# Editing a minibinder against the iron-sulfur cluster assembly protein CyaY

Target, CyaY: MKINESDFNHLVDATLEWVENYLDERDVDIDYETSAGILTLEFENGSKLIINRQAPVSQLWLAARSGGFHFDYDDEQKQWRWDKDGTTFCHILNQVCLEQGAFSSSDIDFCQE

Starting binder: SESLEERFRKVAKKMIENIEDIEKFLKRLGFYDEKSKKVLEKLVKDPDGMTDKEMEFAISVYRMWEILKDQ

Co-folded model of the target and the binder:
């Protein structure tokens, strides 16, 4: 079921804020900036990833060095899920951050509140 | 505040000038599907005929490319 645009934008804003807050609470070498509704993460090696939205299709988008991911919102479980196989946004974010930042899973786990 | 059409006009010329690099970027990410291809073709051929949704898509693609093109 496609959510309305206002709810979609609210969910995306909350997701971006959640990622920012998570990074603020950790002592990791990931810089971030939000500009025009796009969250950019920059790793110590200079590589970047972005988290963006595509409102016309109600999707959260992640563009990383390894590739891009489209997420649909699962309103029943309150999670963004990769449209390819249903993997959650937090798992994909863990994967791409590990690949670009050379972190171990003990340093960052977005799936752990 | 700035309208969608004003935001689109600011980026459209630069997108058209860099269209091959933007297409390559989308292909690298796996984001170059039939919808994306159609919107980018329309951008090049008939930018004045783009719908609001097509303009939003184009602006979003340009911003992603602009941020990531130098890495």
């Amino acid at each position: 079921m496609k959510i309305n645009e206002s709810d979609f934008n609210h969910l995306v804003d909350a997701t971006l804020e959640w990622v920012e807050n998570y990074l603020d609470e950790r002592d990791v070498d990931i810089d971030y900036e939000t500009s025009a509704g796009i969250l950019t993460l920059e790793f110590e090696n200079g590589s970047k990833l972005i988290i963006n939205r595509q409102a016309p299709v109600s999707q959260l988008w992640l563009a990383a060095r390894s590739g891009g991911f489209h997420f649909d919102y699962d309103d029943e479980q309150k999670q963004w899920r990769w449209d390819k196989d249903g993997t959650t946004f937090c798992h994909i974010l863990n994967q791409v951050c590990l690949e670009q930042g050379a972190f171990s899973s003990s340093d960052i786990d977005f799936c752990q509140e | 505040s700035e309208s969608l059409e004003e935001r689109f006009r600011k980026v459209a010329k630069k997108m058209i000038e860099n269209i091959e690099d933007i297409e390559k970027f989308l292909k690298r990410l796996g984001f170059y599907d039939e919808k994306s291809k159609k919107v980018l073709e329309k951008l090049v051929k008939d930018p004045d005929g783009m719908t609001d949704k097509e303009m939003e898509f184009a602006i979003s693609v340009y911003r992603m490319w602009e941020i990531l093109k130098d890495q």

All structures and changes in binding here are computed predictions, not measurements.

## Asp21→Ala

Q: The binder's Asp21, in helix 1, has no steady contact with the target. Is Asp21→Ala an edit I'd regret ordering?

A: Not really; predicted binding is about the same. Alanine makes no steady contact either, which probably explains why. Only improvements are carried forward, so the starting sequence remains the working design.

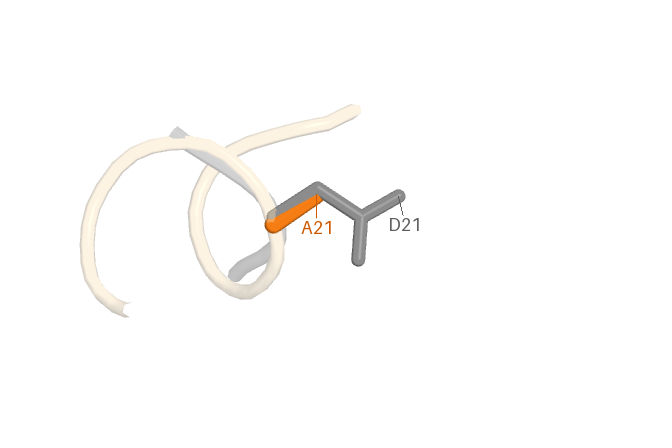
Asp21→Ala, with the old side chain gray and the new one orange; target residues, blue when drawn, are too distant to appear. Each close-up shows one of several predicted models, with close polar atoms joined by dashes; a bond that most other predictions lack is treated as absent in the text.

## Met64→His

Q: Met64, in binder helix 3, rests against the target's Ile50, Asn52 and Trp61. If we introduce Met64→His, should we expect improvement?

A: No, expect a steep decline. The candidate cannot be placed reliably on the target. A rigid, polar ring probably suits this largely hydrophobic patch poorly.

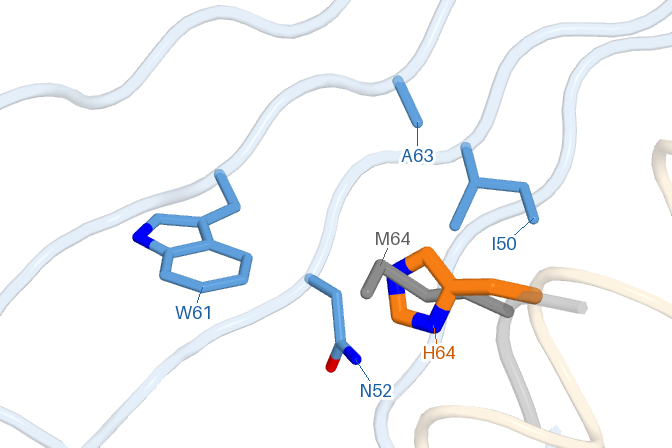
Met64→His beside target Ile50, Asn52, Trp61 and Ala63.

## Gln71→Tyr

Q: The binder's last residue, Gln71, touches target Lys48 and hydrogen-bonds to its backbone. Where does Gln71→Tyr belong: stronger binder, weaker binder or no change?

A: Weaker binder, by prediction. Tyrosine keeps both interactions and also reaches target Ser47, so the contacts do not explain the decline.

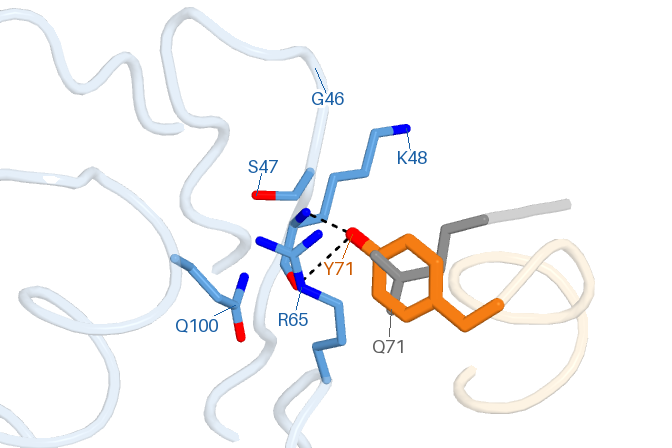
Gln71→Tyr near target Ser47, Lys48 and Arg65, with the old binder overlaid on the new pose.

## Lys35→Arg

Q: Lys35, in binder helix 2, grazes target Val57. Could you tell me whether Lys35→Arg is likely to hurt the interaction?

A: No, it is predicted to stay about level. Arginine sits more fully against Val57, and binder Leu29 settles against target Gly68, but this exchange of positive side chains apparently adds little.

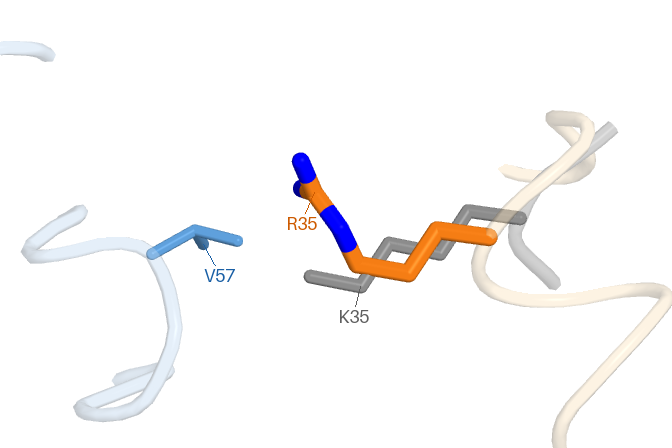
Lys35→Arg beside target Val57.

## Val61→Met

Q: The binder's Val61, in helix 3, just brushes target Gln54. Would Val61→Met tighten or loosen the grip?

A: Neither, the prediction suggests. Methionine's contact with Gln54 is similarly faint. A salt bridge appears between binder Lys53 and target Glu5, without evident benefit.

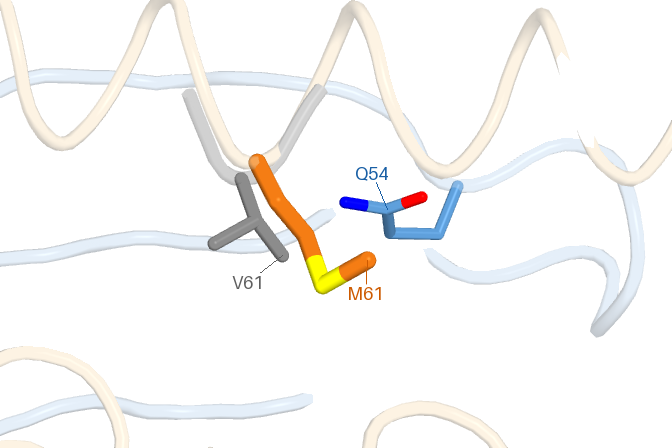
Val61→Met beside target Gln54.

## Arg63→Val

Q: Arg63, in binder helix 3, lies against target Ile38 and hydrogen-bonds to the backbone of target Ala36. Is the Arg63→Val candidate a weaker or stronger partner?

A: Weaker, as modelled. Valine still meets Ile38, but its side chain cannot donate the hydrogen bond, a likely cause of the decline. Binder Met64 also loses touch with target Asn52.

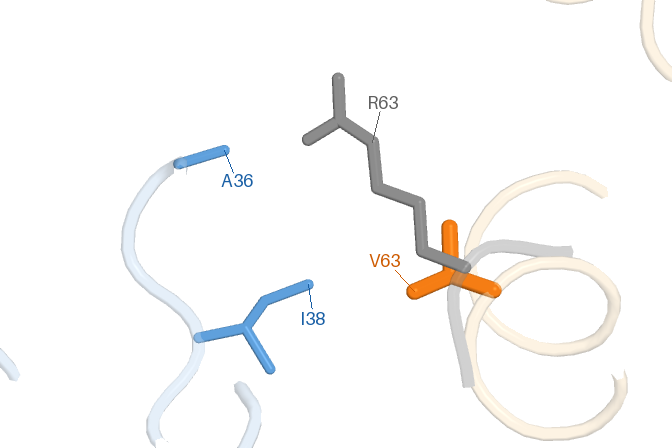
Arg63→Val beside target Ala36 and Ile38.

## Phe31→Ile and Gln71→Ala

Q: Phe31, in a binder loop, contacts target Trp61, Gly68, Phe69 and His70, while binder Gln71 touches and hydrogen-bonds to target Lys48. Would I regret ordering Phe31→Ile with Gln71→Ala?

A: Probably; predicted binding gets worse. Isoleucine keeps every neighbor except Phe69, and alanine touches Lys48 without the backbone hydrogen bond. Because the edits come together, neither can be blamed alone.

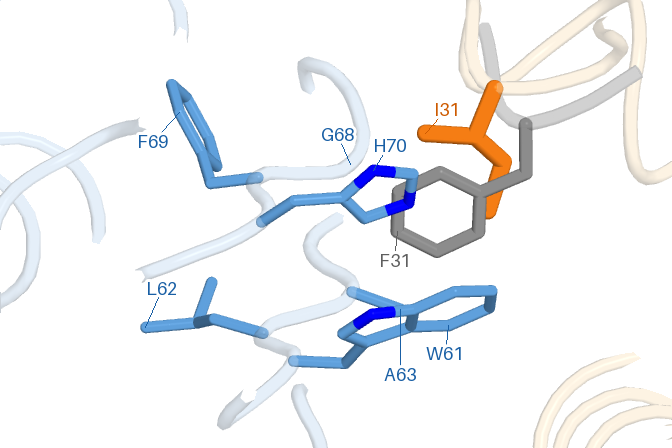
Phe31→Ile among target Trp61, Gly68, Phe69 and His70.

## Met64→Ile

Q: Binder Met64 spans the target's Ile50, Asn52 and Trp61, all on strands. Should we expect Met64→Ile to improve the binder?

A: No, expect a decline. Isoleucine retains Ile50 and Trp61 but misses Asn52, and binder Glu56 is no longer near the like-charged target Glu5. Hydrophobicity alone seems insufficient: methionine's long, flexible chain may fit this sheet better than a branched one.

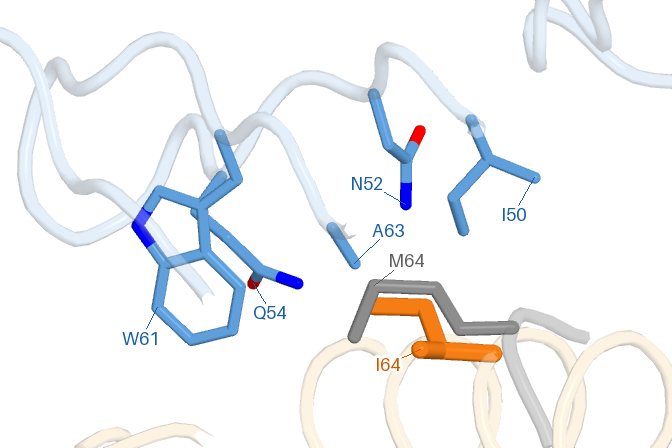
Met64→Ile beside target Ile50, Asn52 and Trp61.

## Ser60→Asn and Val61→Ile

Q: In binder helix 3, Ser60 hydrogen-bonds to target Asn52 and Gln54, and Val61 skims that same glutamine. Which bin fits Ser60→Asn with Val61→Ile: stronger, weaker or no change?

A: Stronger, by prediction, and both edits enter the working design. Asn60 trades the Asn52 bond for one to the backbone of target Arg53, while bonding to and leaning on Gln54. Ile61 still only skims Gln54. Binder Lys35 and Phe57 gain packing against target Val57 and Pro56, respectively, although binder Met64 leaves Asn52. Asparagine's longer reach may be what helps, but neither edit is tested alone.

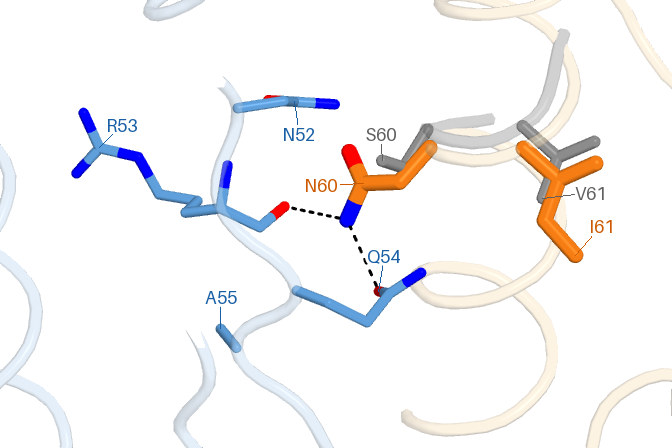
Ser60→Asn and Val61→Ile beside target Asn52, Arg53, Gln54 and Ala55.

## Lys53→Met

Q: Lys53, in binder helix 3, makes glancing contact with target Pro56. Could you say whether Lys53→Met is likely to hurt?

A: No, the computed interaction stays much the same. Methionine does settle onto Pro56, but that contact may be too peripheral to matter. Lysine stays.

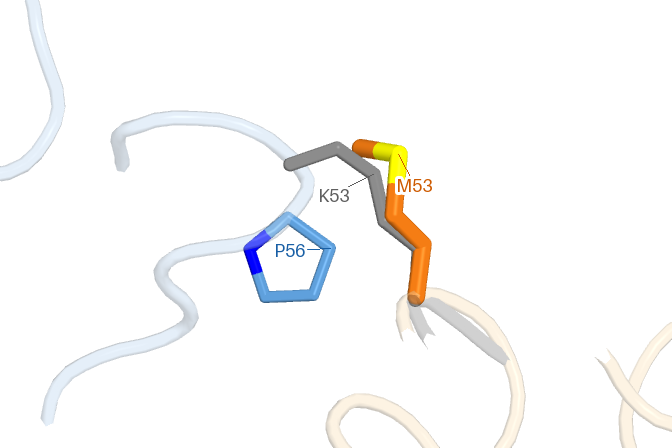
Lys53→Met beside target Pro56.

## Phe31→Met

Q: The binder's loop residue Phe31 still meets target Trp61, Gly68, Phe69 and His70. Would Phe31→Met tighten or loosen the grip?

A: Tighten it, the prediction says, so Met31 joins the working design. It keeps all those partners except Phe69. Binder Phe57 gains contact with target Val57, while binder Leu29 loses target Ala63. An aromatic ring appears unnecessary here, and a flexible chain may let the binder seat better.

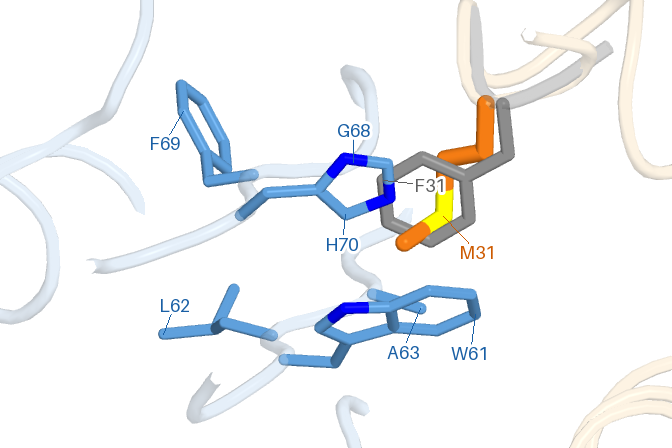
Phe31→Met among target Trp61, Gly68, Phe69 and His70.

## Leu29→Ile and Phe57→Tyr

Q: Leu29, in binder helix 1, touches target Gly67 and pairs backbone to backbone with Gly68. Phe57, in binder helix 3, nestles among target Gln54, Pro56, Val57 and Trp61, with a backbone hydrogen bond to Gln54. Does Leu29→Ile with Phe57→Tyr make a weaker or stronger partner?

A: Weaker, as computed, and neither edit is kept. Both new residues preserve the old contacts, which leaves the decline unexplained.

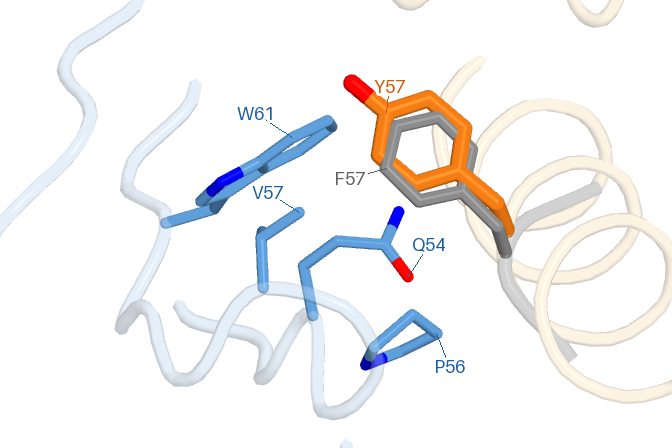
Phe57→Tyr in the paired candidate, beside target Gln54, Pro56, Val57 and Trp61.

## Phe57→Asp

Q: Binder Phe57 lies against target Gln54, Pro56, Val57 and Trp61. Is Phe57→Asp something I'd regret ordering?

A: Probably; predicted binding gets far worse. Aspartate hydrogen-bonds to Gln54 but gives up all the ring's packing. Binder Asn60 gains a bond to target Asn52, and binder Glu56 parts from target Glu5, yet neither compensates. A short, charged side chain likely leaves this mostly nonpolar surface uncovered and is costly to strip of water.

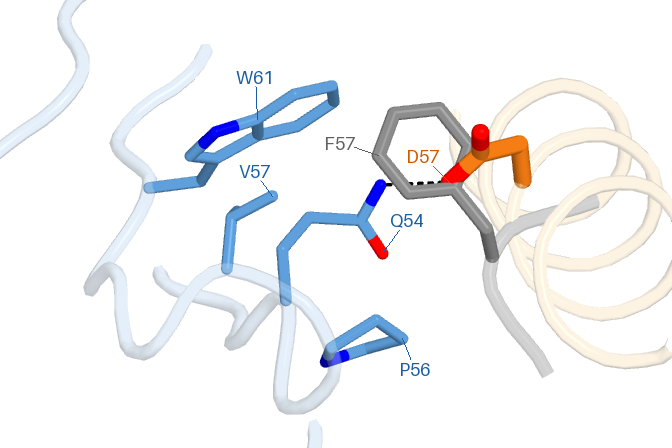
Phe57→Asp beside target Gln54, Pro56, Val57 and Trp61.

## Phe57→Tyr

Q: Binder Phe57 again starts against target Gln54, Pro56, Val57 and Trp61. If we introduce Phe57→Tyr alone, should we expect improvement?

A: No, expect no meaningful change, and phenylalanine stays. Tyrosine preserves the packing and the backbone hydrogen bond, so either ring seems to serve. This points to Leu29→Ile, alone or in combination, as the liability in the earlier pair, perhaps because branching next to the backbone suits helix 1 less well.

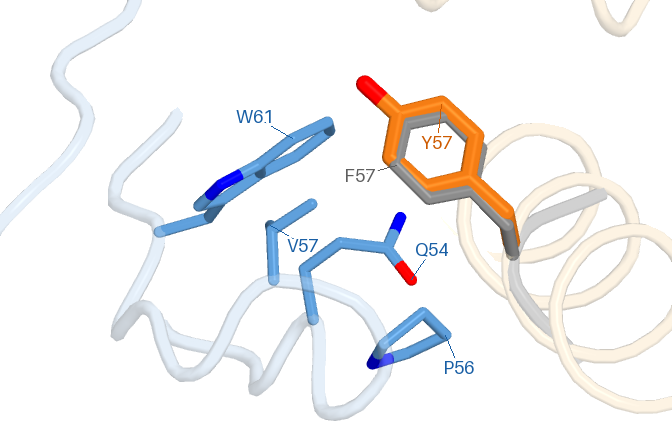
Phe57→Tyr beside target Gln54, Pro56, Val57 and Trp61.

## Glu56→Ile

Q: Glu56, in binder helix 3, touches target Pro56 and sits near another negative charge, target Glu5. How would you sort Glu56→Ile: stronger, weaker or no change?

A: No change is predicted, so glutamate remains. Isoleucine keeps the Pro56 contact and removes the like-charge pairing, suggesting that the repulsion costs little.

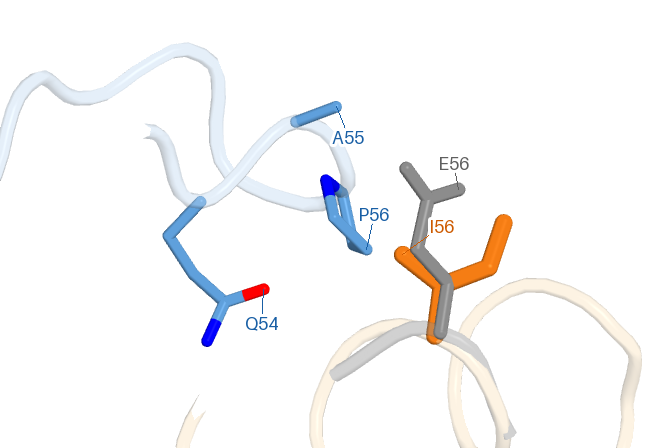
Glu56→Ile beside target Gln54, Ala55 and Pro56.

## Ser36→Glu

Q: Ser36, in binder helix 2, scarcely reaches target Trp61. Would you mind telling me whether Ser36→Glu is likely to hurt the interaction?

A: No, it is predicted to help, and it enters the working design. Glutamate lies against Trp61 and hydrogen-bonds to target His70. Binder Lys35 also bonds to His70, and binder Ile61 now meets Trp61. The longer chain and polar tip probably engage both rings well enough to outweigh binder Asp33 approaching the like-charged target Asp83.

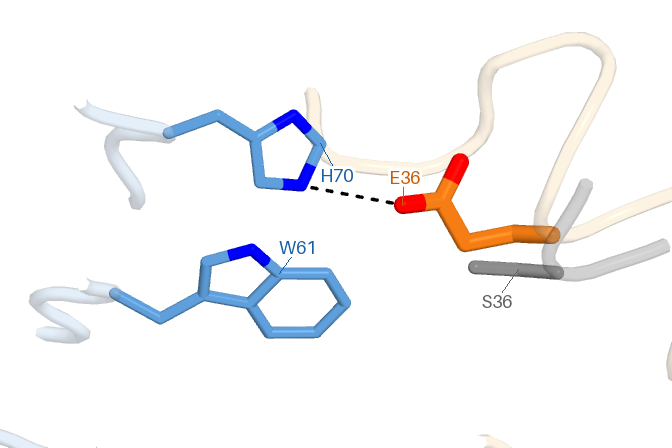
Ser36→Glu beside target Trp61 and His70.

## The final design and what CyaY wants

The best design combines Phe31→Met, Ser36→Glu, Ser60→Asn and Val61→Ile. It is predicted to bind far better than the start, with a confidently modelled interface.

Final binder: SESLEERFRKVAKKMIENIEDIEKFLKRLGMYDEKEKKVLEKLVKDPDGMTDKEMEFAINIYRMWEILKDQ

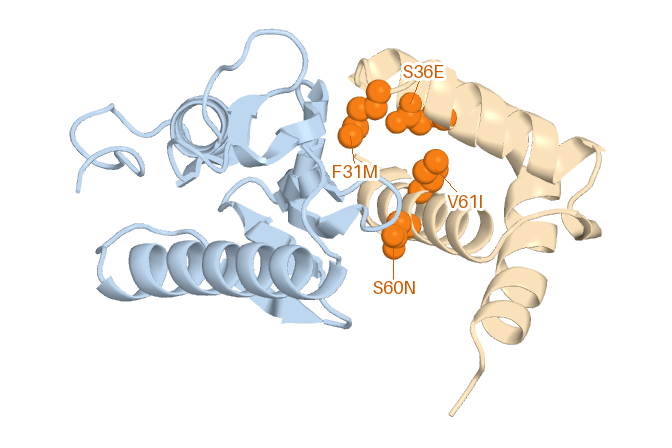
The final complex, with the target pale blue, the binder pale orange and side chains that differ from the start as orange spheres.

The predictions favor a binder that covers the target's sheet and neighboring loop with well-fitted nonpolar side chains. That means an aromatic ring at binder position 57 against target Pro56, Val57 and Trp61, and flexible methionines at binder positions 31 and 64 around that same tryptophan. Binder Ile67 and Leu68 extend the cover over target Ile50, though neither is varied.

Around this core, they favor polar residues with enough reach to hydrogen-bond: binder Glu36 to target His70, Asn60 (introduced with Ile61) to target Arg53 and Gln54, and Arg63 to target Ala36. They also favor keeping binder Leu29 and Gln71, which bond to the target's backbone.

Above all, the predictions disfavor aspartate at binder position 57 and histidine at 64. They also count against isoleucine at 64, valine at 63, tyrosine at 71 and probably isoleucine at 29. Extra packing from binder positions 35 or 53 brings no predicted gain by itself.